The binder, an antibody Fv, covered a mostly helical surface of a Rieske domain-containing protein from Streptomyces. On that surface, acidic glutamates lay beside a stretch of small alanines and glycines and a patch of leucines. All complexes described here were modelled, and every binding outcome is a prediction rather than a measurement.

Target sequence: MDQLLTTARTVRGYLTELLGPVEGARIDALLAGALARAAAGEDVGEEVAAVLGQRPDVLSLATSILADPDHRPPQVRAAWLSGDGEPVDAHRFVCAEGDYIWYRLDIGQRAPRCPTHGSVLVADGGTA

Starting design: VH: QVQLQESGPGLVKPSQTLSLTCSFSGFSLSTPGMKVGWIRQPSGKGLEWLAYIDYDGDTSYNPSLKSRLTISKDTSKNQVSLKITSVTAADTAVYFCARDRGGGFSYWGQGTLVTVSS VL: DIQMTQSTSSLSASVGDRVTITCRASQRIDVYLAWYQQKPGKAVKLLIYYALFLQSGVPSRFSGSGSGTDYTLTISSLQQEDFATYFCQQGYSNPLTFGQGTKLEIK

Backbone model:
Amino acid sequence: MDQLLTTARTVRGYLTELLGPVEGARIDALLAGALARAAAGEDVGEEVAAVLGQRPDVLSLATSILADPDHRPPQVRAAWLSGDGEPVDAHRFVCAEGDYIWYRLDIGQRAPRCPTHGSVLVADGGTA
Amino acid sequence: QVQLQESGPGLVKPSQTLSLTCSFSGFSLSTPGMKVGWIRQPSGKGLEWLAYIDYDGDTSYNPSLKSRLTISKDTSKNQVSLKITSVTAADTAVYFCARDRGGGFSYWGQGTLVTVSS
Amino acid sequence: DIQMTQSTSSLSASVGDRVTITCRASQRIDVYLAWYQQKPGKAVKLLIYYALFLQSGVPSRFSGSGSGTDYTLTISSLQQEDFATYFCQQGYSNPLTFGQGTKLEIK
């Protein structure tokens, strides 16, 4: 359960890139709704799994995140391999409400606001 | 809690129509993405998927048996039914119903044995 | 149709052993794969979905791995209650198809 929801929170930041703005927003809205109900104590595991499996590209990203020991998306690992030295996992940002996880890939990126709450994301030291 | 239960005739004569009913509780087939399907297992053999019906009423059938299968639902009764026409001894199996919401058949009934014999 | 092959039909192991059961698809199924446990007299139980995700209520000693055409189910420390038959199933395309099963017998 916790790994599935962590995966869902992380996938949200890549949906526009994977699916374009219209379909990305549709999938994001489904994930956001389920995550809000999970925060209210509802068991949403099967619903979240169903949403992640709707699109092969989304499912592929989700399984790549789950398979990583630190549950990092492959985009973070690719930034690592650019040869710039230091790992970027210390640049993990989360919504304080617990529904969105975003990774900074280089020092010039500004963290977006939480797409659900509009809040400033909080830096998190790379722990889940 | 999610439960599914199959009911069927137990014994059917060759050439007749086999009718099975899956009664379930703890979920609604009206939930988007929800499917209920039928799987059978002949004695000592593997599992064979037969059909499913989804929340929209869309059906899918195993093409090897498609001409003999009909799946239907009654959402108000939380039931899904399967008919198999023109049965032979090869249709003797335990029949399971199971629900799937995208990742696999997450909950199964206990199964009901159907024997086709003269 | 996608053929699912479990090359081992029967496997014996002792309590505490690490056990690996394999499943191969005749074409790429890209993690649309589930693992099931079947015990005599009991309902079939989903263990793993999308090749890697553990179903709720399933012990953490069960795990799945694989991609493309080759998939494995692993039991990290075999328990007495794990004696059962294990099936893989592809969900990539209809007709949905199952492997023939691997019977796990505990010594």
């Amino acid at each position: 359960m916790d790994q599935l929801l962590t995966t869902a929170r992380t996938v949200r930041g890549y949906l526009t890139e994977l699916l374009g703005p219209v379909e990305g927003a549709r999938i994001d809205a489904l994930l956001a709704g389920a995550l809000a109900r999970a925060a209210a104590g509802e068991d949403v595991g099967e619903e979240v799994a169903a949403v992640l499996g709707q699109r092969p590209d989304v499912l592929s990203l989700a399984t790549s995140i789950l398979a990583d020991p630190d549950h990092r998306p492959p985009q973070v690992r690719a930034a690592w391999l650019s040869g710039d030295g230091e790992p970027v996992d210390a640049h993990r940002f989360v919504c304080a409400e617990g529904d969105y996880i975003w990774y900074r890939l280089d020092i010039g990126q500004r963290a977006p606001r939480c797409p659900t709450h509009g809040s400033v994301l909080v830096a998190d030291g790379g722990t889940a | 809690q999610v439960q599914l239960q199959e009911s069927g005739p137990g014994l059917v004569k060759p050439s007749q129509t086999l009718s099975l009913t899956c009664s379930f509780s703890g979920f609604s087939l009206s939930t988007p993405g929800m499917k209920v399907g039928w799987i059978r297992q002949p004695s000592g053999k593997g599992l064979e998927w037969l059909a499913y019906i989804d929340y929209d009423g869309d059906t899918s059938y195993n093409p090897s048996l498609k001409s003999r299968l009909t799946i239907s639902k009654d959402t108000s009764k939380n039931q899904v039914s399967l008919k198999i026409t023109s049965v032979t001894a090869a249709d003797t199996a335990v029949y399971f119903c199971a629900r799937d919401r995208g990742g696999g058949f997450s909950y199964w009934g206990q199964g009901t044995l159907v024997t086709v014999s003269s | 149709d996608i053929q699912m092959t479990q090359s081992t039909s029967s496997l014996s192991a002792s309590v505490g052993d690490r056990v690996t059961i394999t499943c191969r698809a005749s074409q790429r199924i890209d993690v649309y794969l589930a693992w099931y446990q079947q015990k005599p007299g009991k309902a079939v139980k989903l263990l793993i979905y999308y090749a890697l995700f553990l179903q709720s209520g399933v012990p953490s000693r069960f795990s799945g791995s694989g991609s493309g055409t080759d998939y494995t189910l692993t039991i990290s420390s075999l328990q007495q209650e794990d004696f059962a038959t294990y099936f893989c199933q592809q969900g990539y395309s209809n007709p949905l198809t199952f492997g023939q099963g691997t019977k796990l017998e505990i010594k």

Binder residues carry the label VH or VL, and unlabelled residues belong to the target. Numbering is sequential along each chain and follows no antibody scheme.

## Trial 1: VL 31 and 32

Swapping VL valine 31 to methionine and VL tyrosine 32 to serine greatly weakened predicted binding. In the starting design, VL Val31 had rested on Leu59 and Thr63, while VL Tyr32, its CDR-L1 neighbour, touched Leu59 and hydrogen-bonded to the Gly53 backbone. The variant could not be placed reliably on the target, and neither swap was kept.

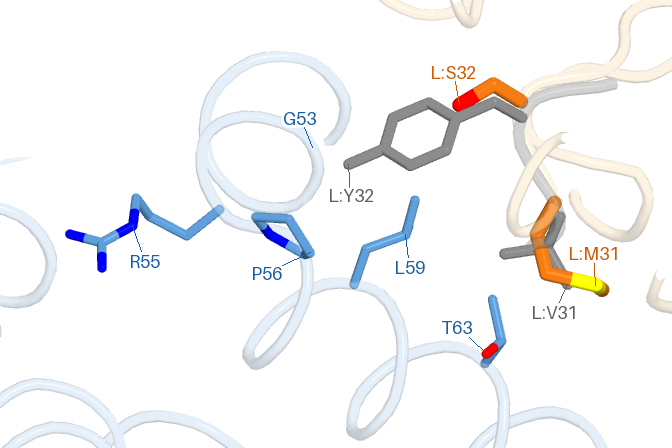
VL valine 31 to methionine and tyrosine 32 to serine, with old side chains gray, new ones orange, and target residues including Gly53, Leu59 and Thr63 blue. Here and below, any dashes link polar atoms that lie close in one sampled model; the text goes by what most predictions agree on, which may be fewer bonds.

## Trial 2: VL 32

Bearing only the swap of VL tyrosine 32 to phenylalanine, the binder was predicted to bind far less strongly than the starting design, which stayed in place. Its position on the target was again uncertain. Phenylalanine keeps the ring but lacks the hydroxyl, which suggested that the hydrogen bond to Gly53 mattered.

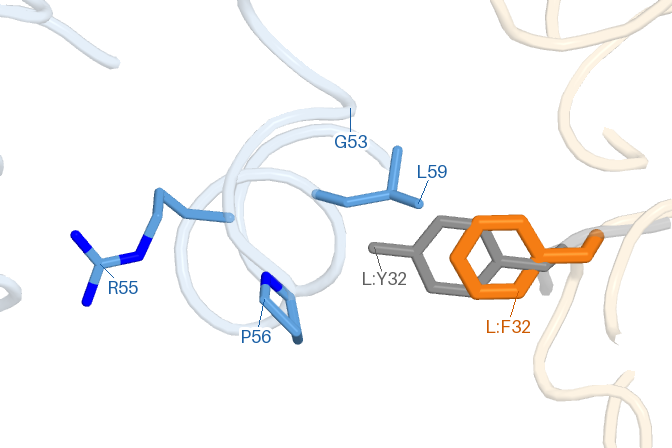
VL tyrosine 32 to phenylalanine, with Gly53, Pro56 and Leu59 of the target.

## Trial 3: VH 33 and 58

The pairing of VH glycine 33 to phenylalanine with VH aspartate 58 to tyrosine was worth a look, because it improved predicted binding. Neither original residue had steadily touched the target. VH Phe33 in CDR-H1 now lay against Ala50 and Gln54, whereas VH Tyr58 in CDR-H2 found no lasting partner. Elsewhere, VL Tyr32 gained contact with Pro56. A ring covering unused surface was the likelier explanation, but the swaps were not tested apart. Both were carried forward.

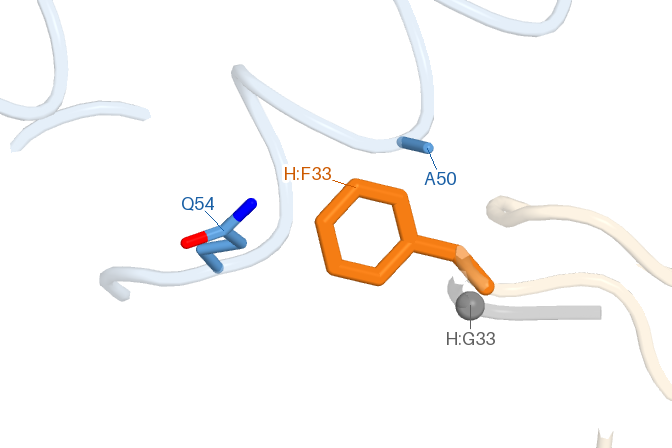
VH glycine 33 to phenylalanine, with Ala50 and Gln54 of the target.

## Trial 4: VH 30 and 103

With VH serine 30 to asparagine and VH glycine 103 to methionine, the variant outperformed the best design so far in predicted binding. VH position 30 made no steady contact before or after. In CDR-H3, VH Met103 reached Gly45, Glu46 and Ala49, where glycine had made no lasting contact. Its flexible, nonpolar side chain plausibly fitted along the helix, although its share of the gain was not isolated. Both swaps were kept.

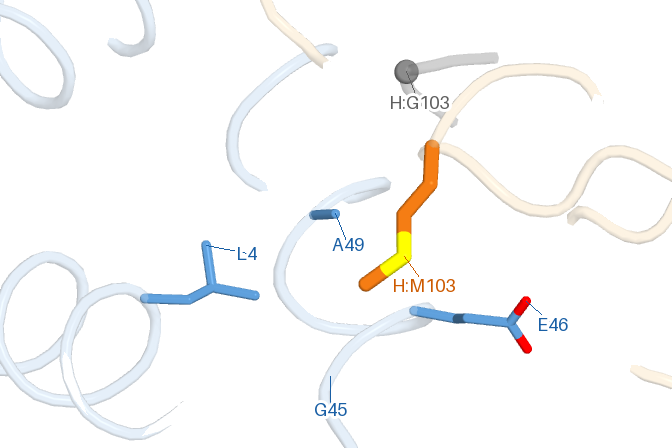
VH glycine 103 to methionine, with Gly45, Glu46 and Ala49 of the target.

## Trial 5: VL 32 and 49

Swapping VL tyrosine 32 to valine and VL tyrosine 49 to glutamate sharply weakened predicted binding, and both were dropped. VL Tyr32 had covered Gly53, Pro56 and Leu59, and the framework residue VL Tyr49 had leaned on Leu4. No dependable binding arrangement emerged. Valine cannot supply tyrosine's hydrogen bond, and glutamate is a poor partner for leucine, so either could have contributed.

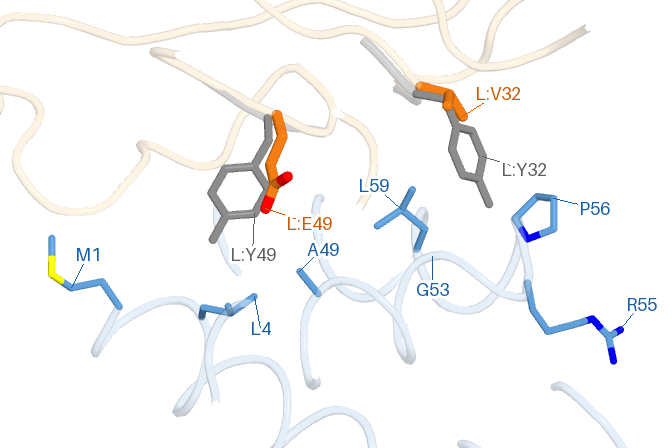
VL tyrosine 32 to valine and tyrosine 49 to glutamate, overlaid on the earlier design's pose, with Leu4, Gly53, Pro56 and Leu59 of the target.

## Trial 6: VH 101 and 102

Carrying VH arginine 101 to tyrosine and VH glycine 102 to asparagine, the binder was expected to bind less strongly, so the pair was set aside. VH Tyr101 still lay against Glu46 and Glu47 and added Ala50, but lost arginine's salt bridge to Glu47. VH Asn102 hydrogen-bonded to the backbone of Ala50, a residue the glycine had only grazed. Meanwhile, VH Phe33 lost Ala50 and VH Met103 lost Gly45. The new contacts apparently did not repay these losses.

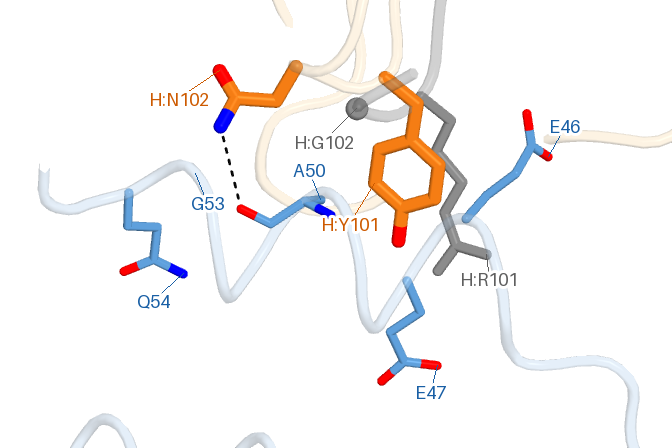
VH arginine 101 to tyrosine and glycine 102 to asparagine, with Glu46, Glu47 and Ala50 of the target.

## Trial 7: VL 50

VL tyrosine 50 to methionine deserved attention, because it severely impaired predicted binding. This CDR-L2 tyrosine had lain across Ala49, Gly53 and Leu59 and hydrogen-bonded to the Ala49 backbone. Methionine has neither ring nor hydroxyl, which may explain why the modelled binder found no convincing position. The tyrosine stayed.

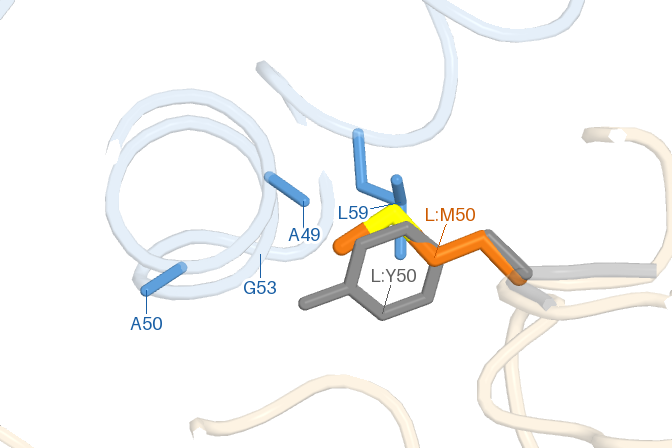
VL tyrosine 50 to methionine, with Ala49, Gly53 and Leu59 of the target.

## Trial 8: VH 99 and VL 50

Set against the best design so far, VH arginine 99 to asparagine with VL tyrosine 50 to tryptophan fell far behind in predicted binding and was discarded. The swaps removed both the charge that had paired with Glu46 and the hydroxyl suited to the Ala49 backbone. With simultaneous changes and no trustworthy complex, the blame could not be divided.

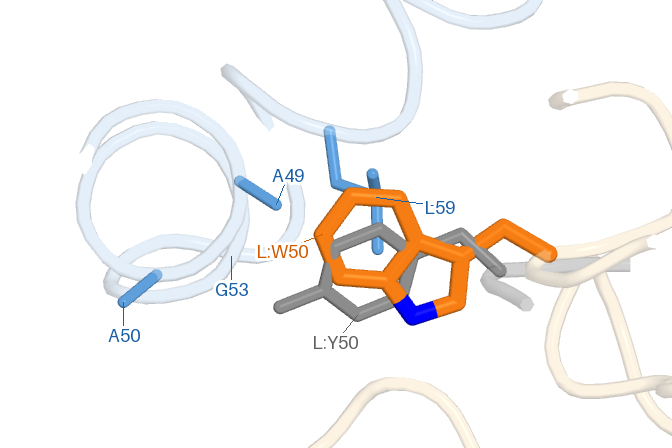
VL tyrosine 50 to tryptophan, with Ala49, Gly53 and Leu59 of the target.

## Trial 9: VL 50

Swapping VL tyrosine 50 to leucine greatly weakened predicted binding and was not kept. As with methionine, the binder's placement became uncertain. Hydrophobic bulk alone seemed unable to replace a flat ring that also bonded to the Ala49 backbone.

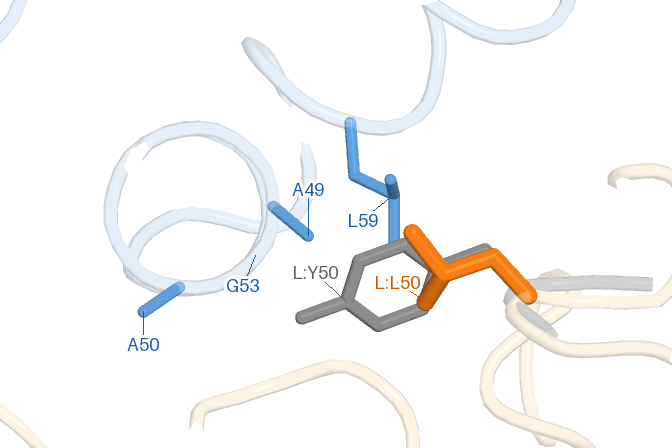
VL tyrosine 50 to leucine, with Ala49, Gly53 and Leu59 of the target.

## Trial 10: VL 32

Bearing VL tyrosine 32 to aspartate, the binder was predicted to bind less strongly, and the tyrosine was retained. The short, charged aspartate kept no steady hold on Gly53, Pro56 or Leu59. The contacts did not explain why this setback was milder than the one with phenylalanine.

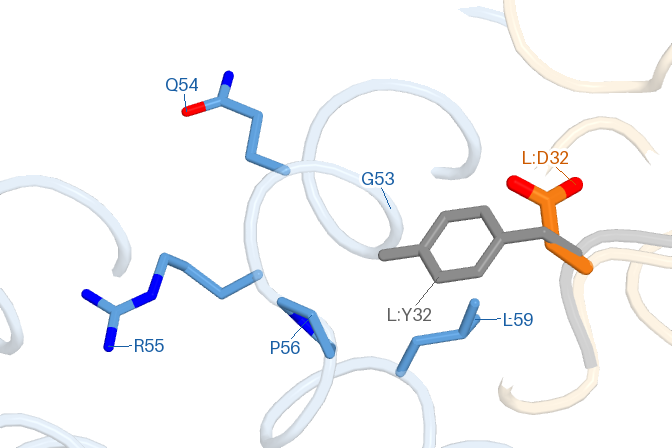
VL tyrosine 32 to aspartate, with Gly53, Pro56 and Leu59 of the target.

## Trial 11: VH 101

VH arginine 101 to asparagine was instructive, because it impaired predicted binding on its own. VH Asn101 hydrogen-bonded to Glu46 but no longer reached Glu47. VH Met103 also lost Gly45, while VL Tyr49 picked up Ala49. As in trial 6, a long, positive side chain appeared to suit these glutamates better than a neutral one, and arginine stayed.

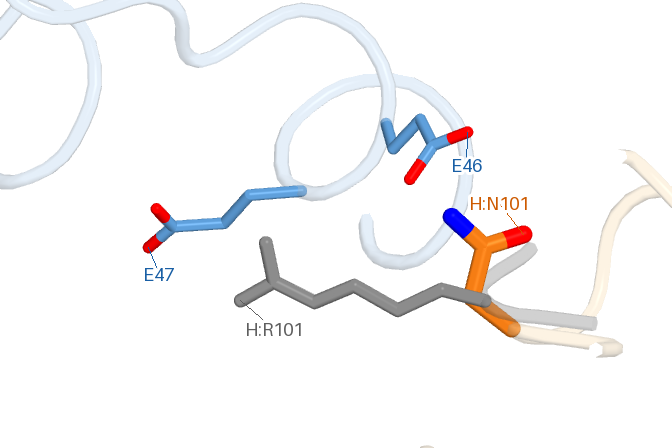
VH arginine 101 to asparagine, with Glu46 and Glu47 of the target.

## Trial 12: VH 103 and VL 32

The combination of VH methionine 103 to isoleucine and VL tyrosine 32 to glutamate was predicted to underperform the best design so far by a wide margin, and was dropped. VH Ile103 held Glu46 and Ala49 but not Gly45, and VL Glu32 sustained none of the tyrosine's contacts. VH Phe33 lost Ala50, while VL Tyr49 gained Ala49. Earlier trials pointed to the missing tyrosine as a likely cause, leaving isoleucine's effect unknown.

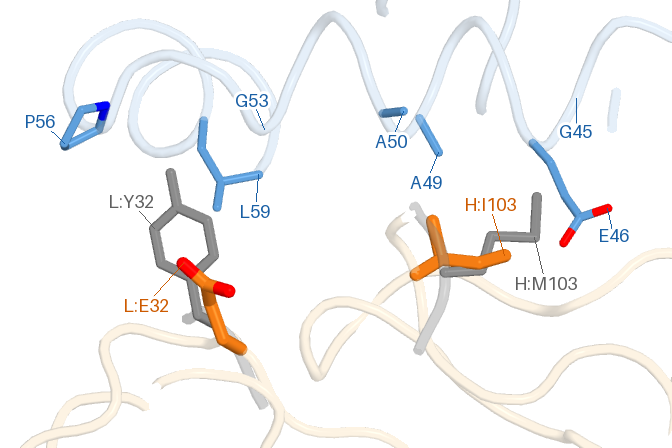
VH methionine 103 to isoleucine and VL tyrosine 32 to glutamate, with Gly45, Glu46, Ala49, Gly53 and Leu59 of the target.

## Trial 13: VH 103 and 106

Swapping VH methionine 103 to asparagine and VH serine 106 to lysine weakened predicted binding, so neither was kept. VH Asn103 touched only Ala49, giving up Gly45 and Glu46. VH Ser106 had hydrogen-bonded to Glu46, which lysine merely brushed. An opposite charge probably helps only when geometry lets it meet its partner.

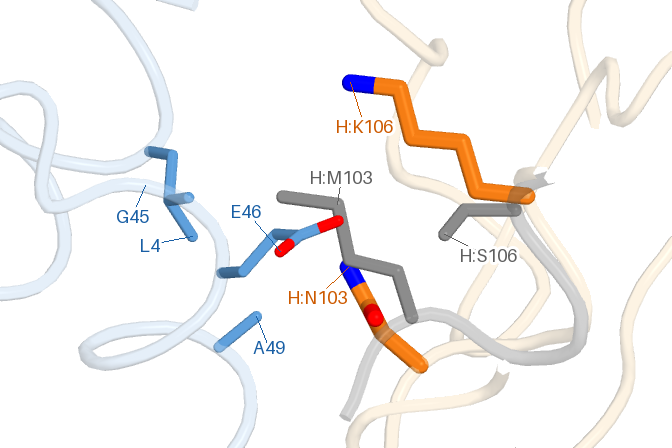
VH methionine 103 to asparagine and serine 106 to lysine, with Gly45, Glu46 and Ala49 of the target.

## Trial 14: VL 55

With VL glutamine 55 to arginine, the binder was predicted to bind more strongly, and this CDR-L2 swap was kept. Neither side chain steadily touched the target, though VL Tyr49 gained contact with Ala49. That contact had also appeared in losing variants, so it did not explain the gain. Longer-range attraction to the acidic surface was one possibility.

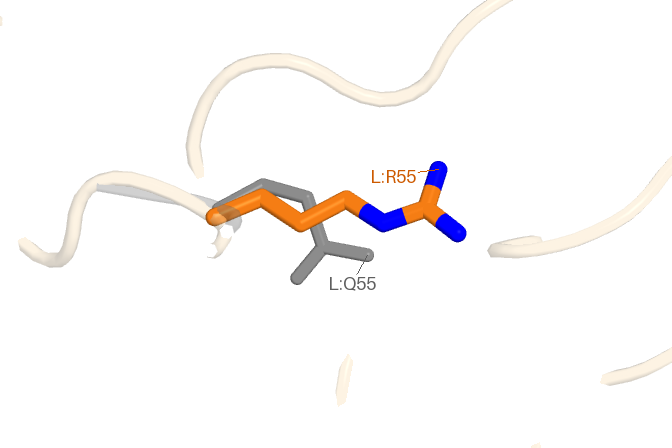
VL glutamine 55 to arginine, with no target residue near enough to be drawn.

## What the predictions favored

The best design overall came from trial 14 and was predicted to bind far better than the start. It carried VH Asn30, VH Phe33, VH Tyr58, VH Met103 and VL Arg55.

Final design: VH: QVQLQESGPGLVKPSQTLSLTCSFSGFSLNTPFMKVGWIRQPSGKGLEWLAYIDYDGYTSYNPSLKSRLTISKDTSKNQVSLKITSVTAADTAVYFCARDRGMGFSYWGQGTLVTVSS VL: DIQMTQSTSSLSASVGDRVTITCRASQRIDVYLAWYQQKPGKAVKLLIYYALFLRSGVPSRFSGSGSGTDYTLTISSLQQEDFATYFCQQGYSNPLTFGQGTKLEIK

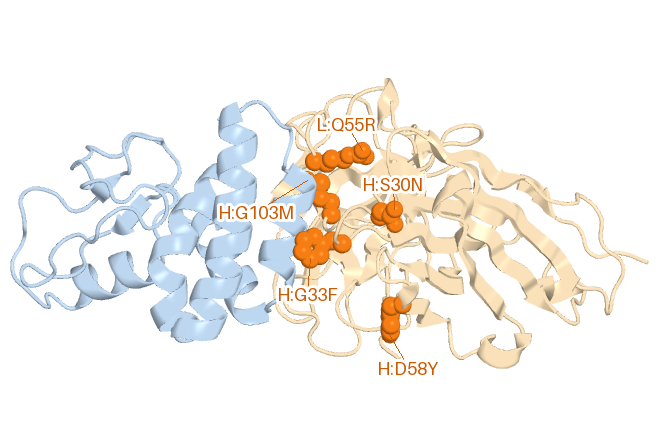
The whole final complex, with the target pale blue, the binder pale orange, and side chains that differ from the start as orange spheres.

The predictions favored tyrosines at VL 32 and VL 50, whose rings lay over small residues and Leu59 while bonding to the target's backbone. Facing Glu46 and Glu47, they favored arginine at VH 101, although its salt bridge was not evident in the final model. VH Arg99 and VH Ser106 also held Glu46, but were never changed alone. Hydrophobic side chains in place of glycine at VH 33 and VH 103 extended the interface, each as part of a favored pair, and arginine was preferred at VL 55.

The swaps to avoid were those that replaced either backbone-bonding tyrosine, even with a close relative, or traded away the positive charge facing the glutamates.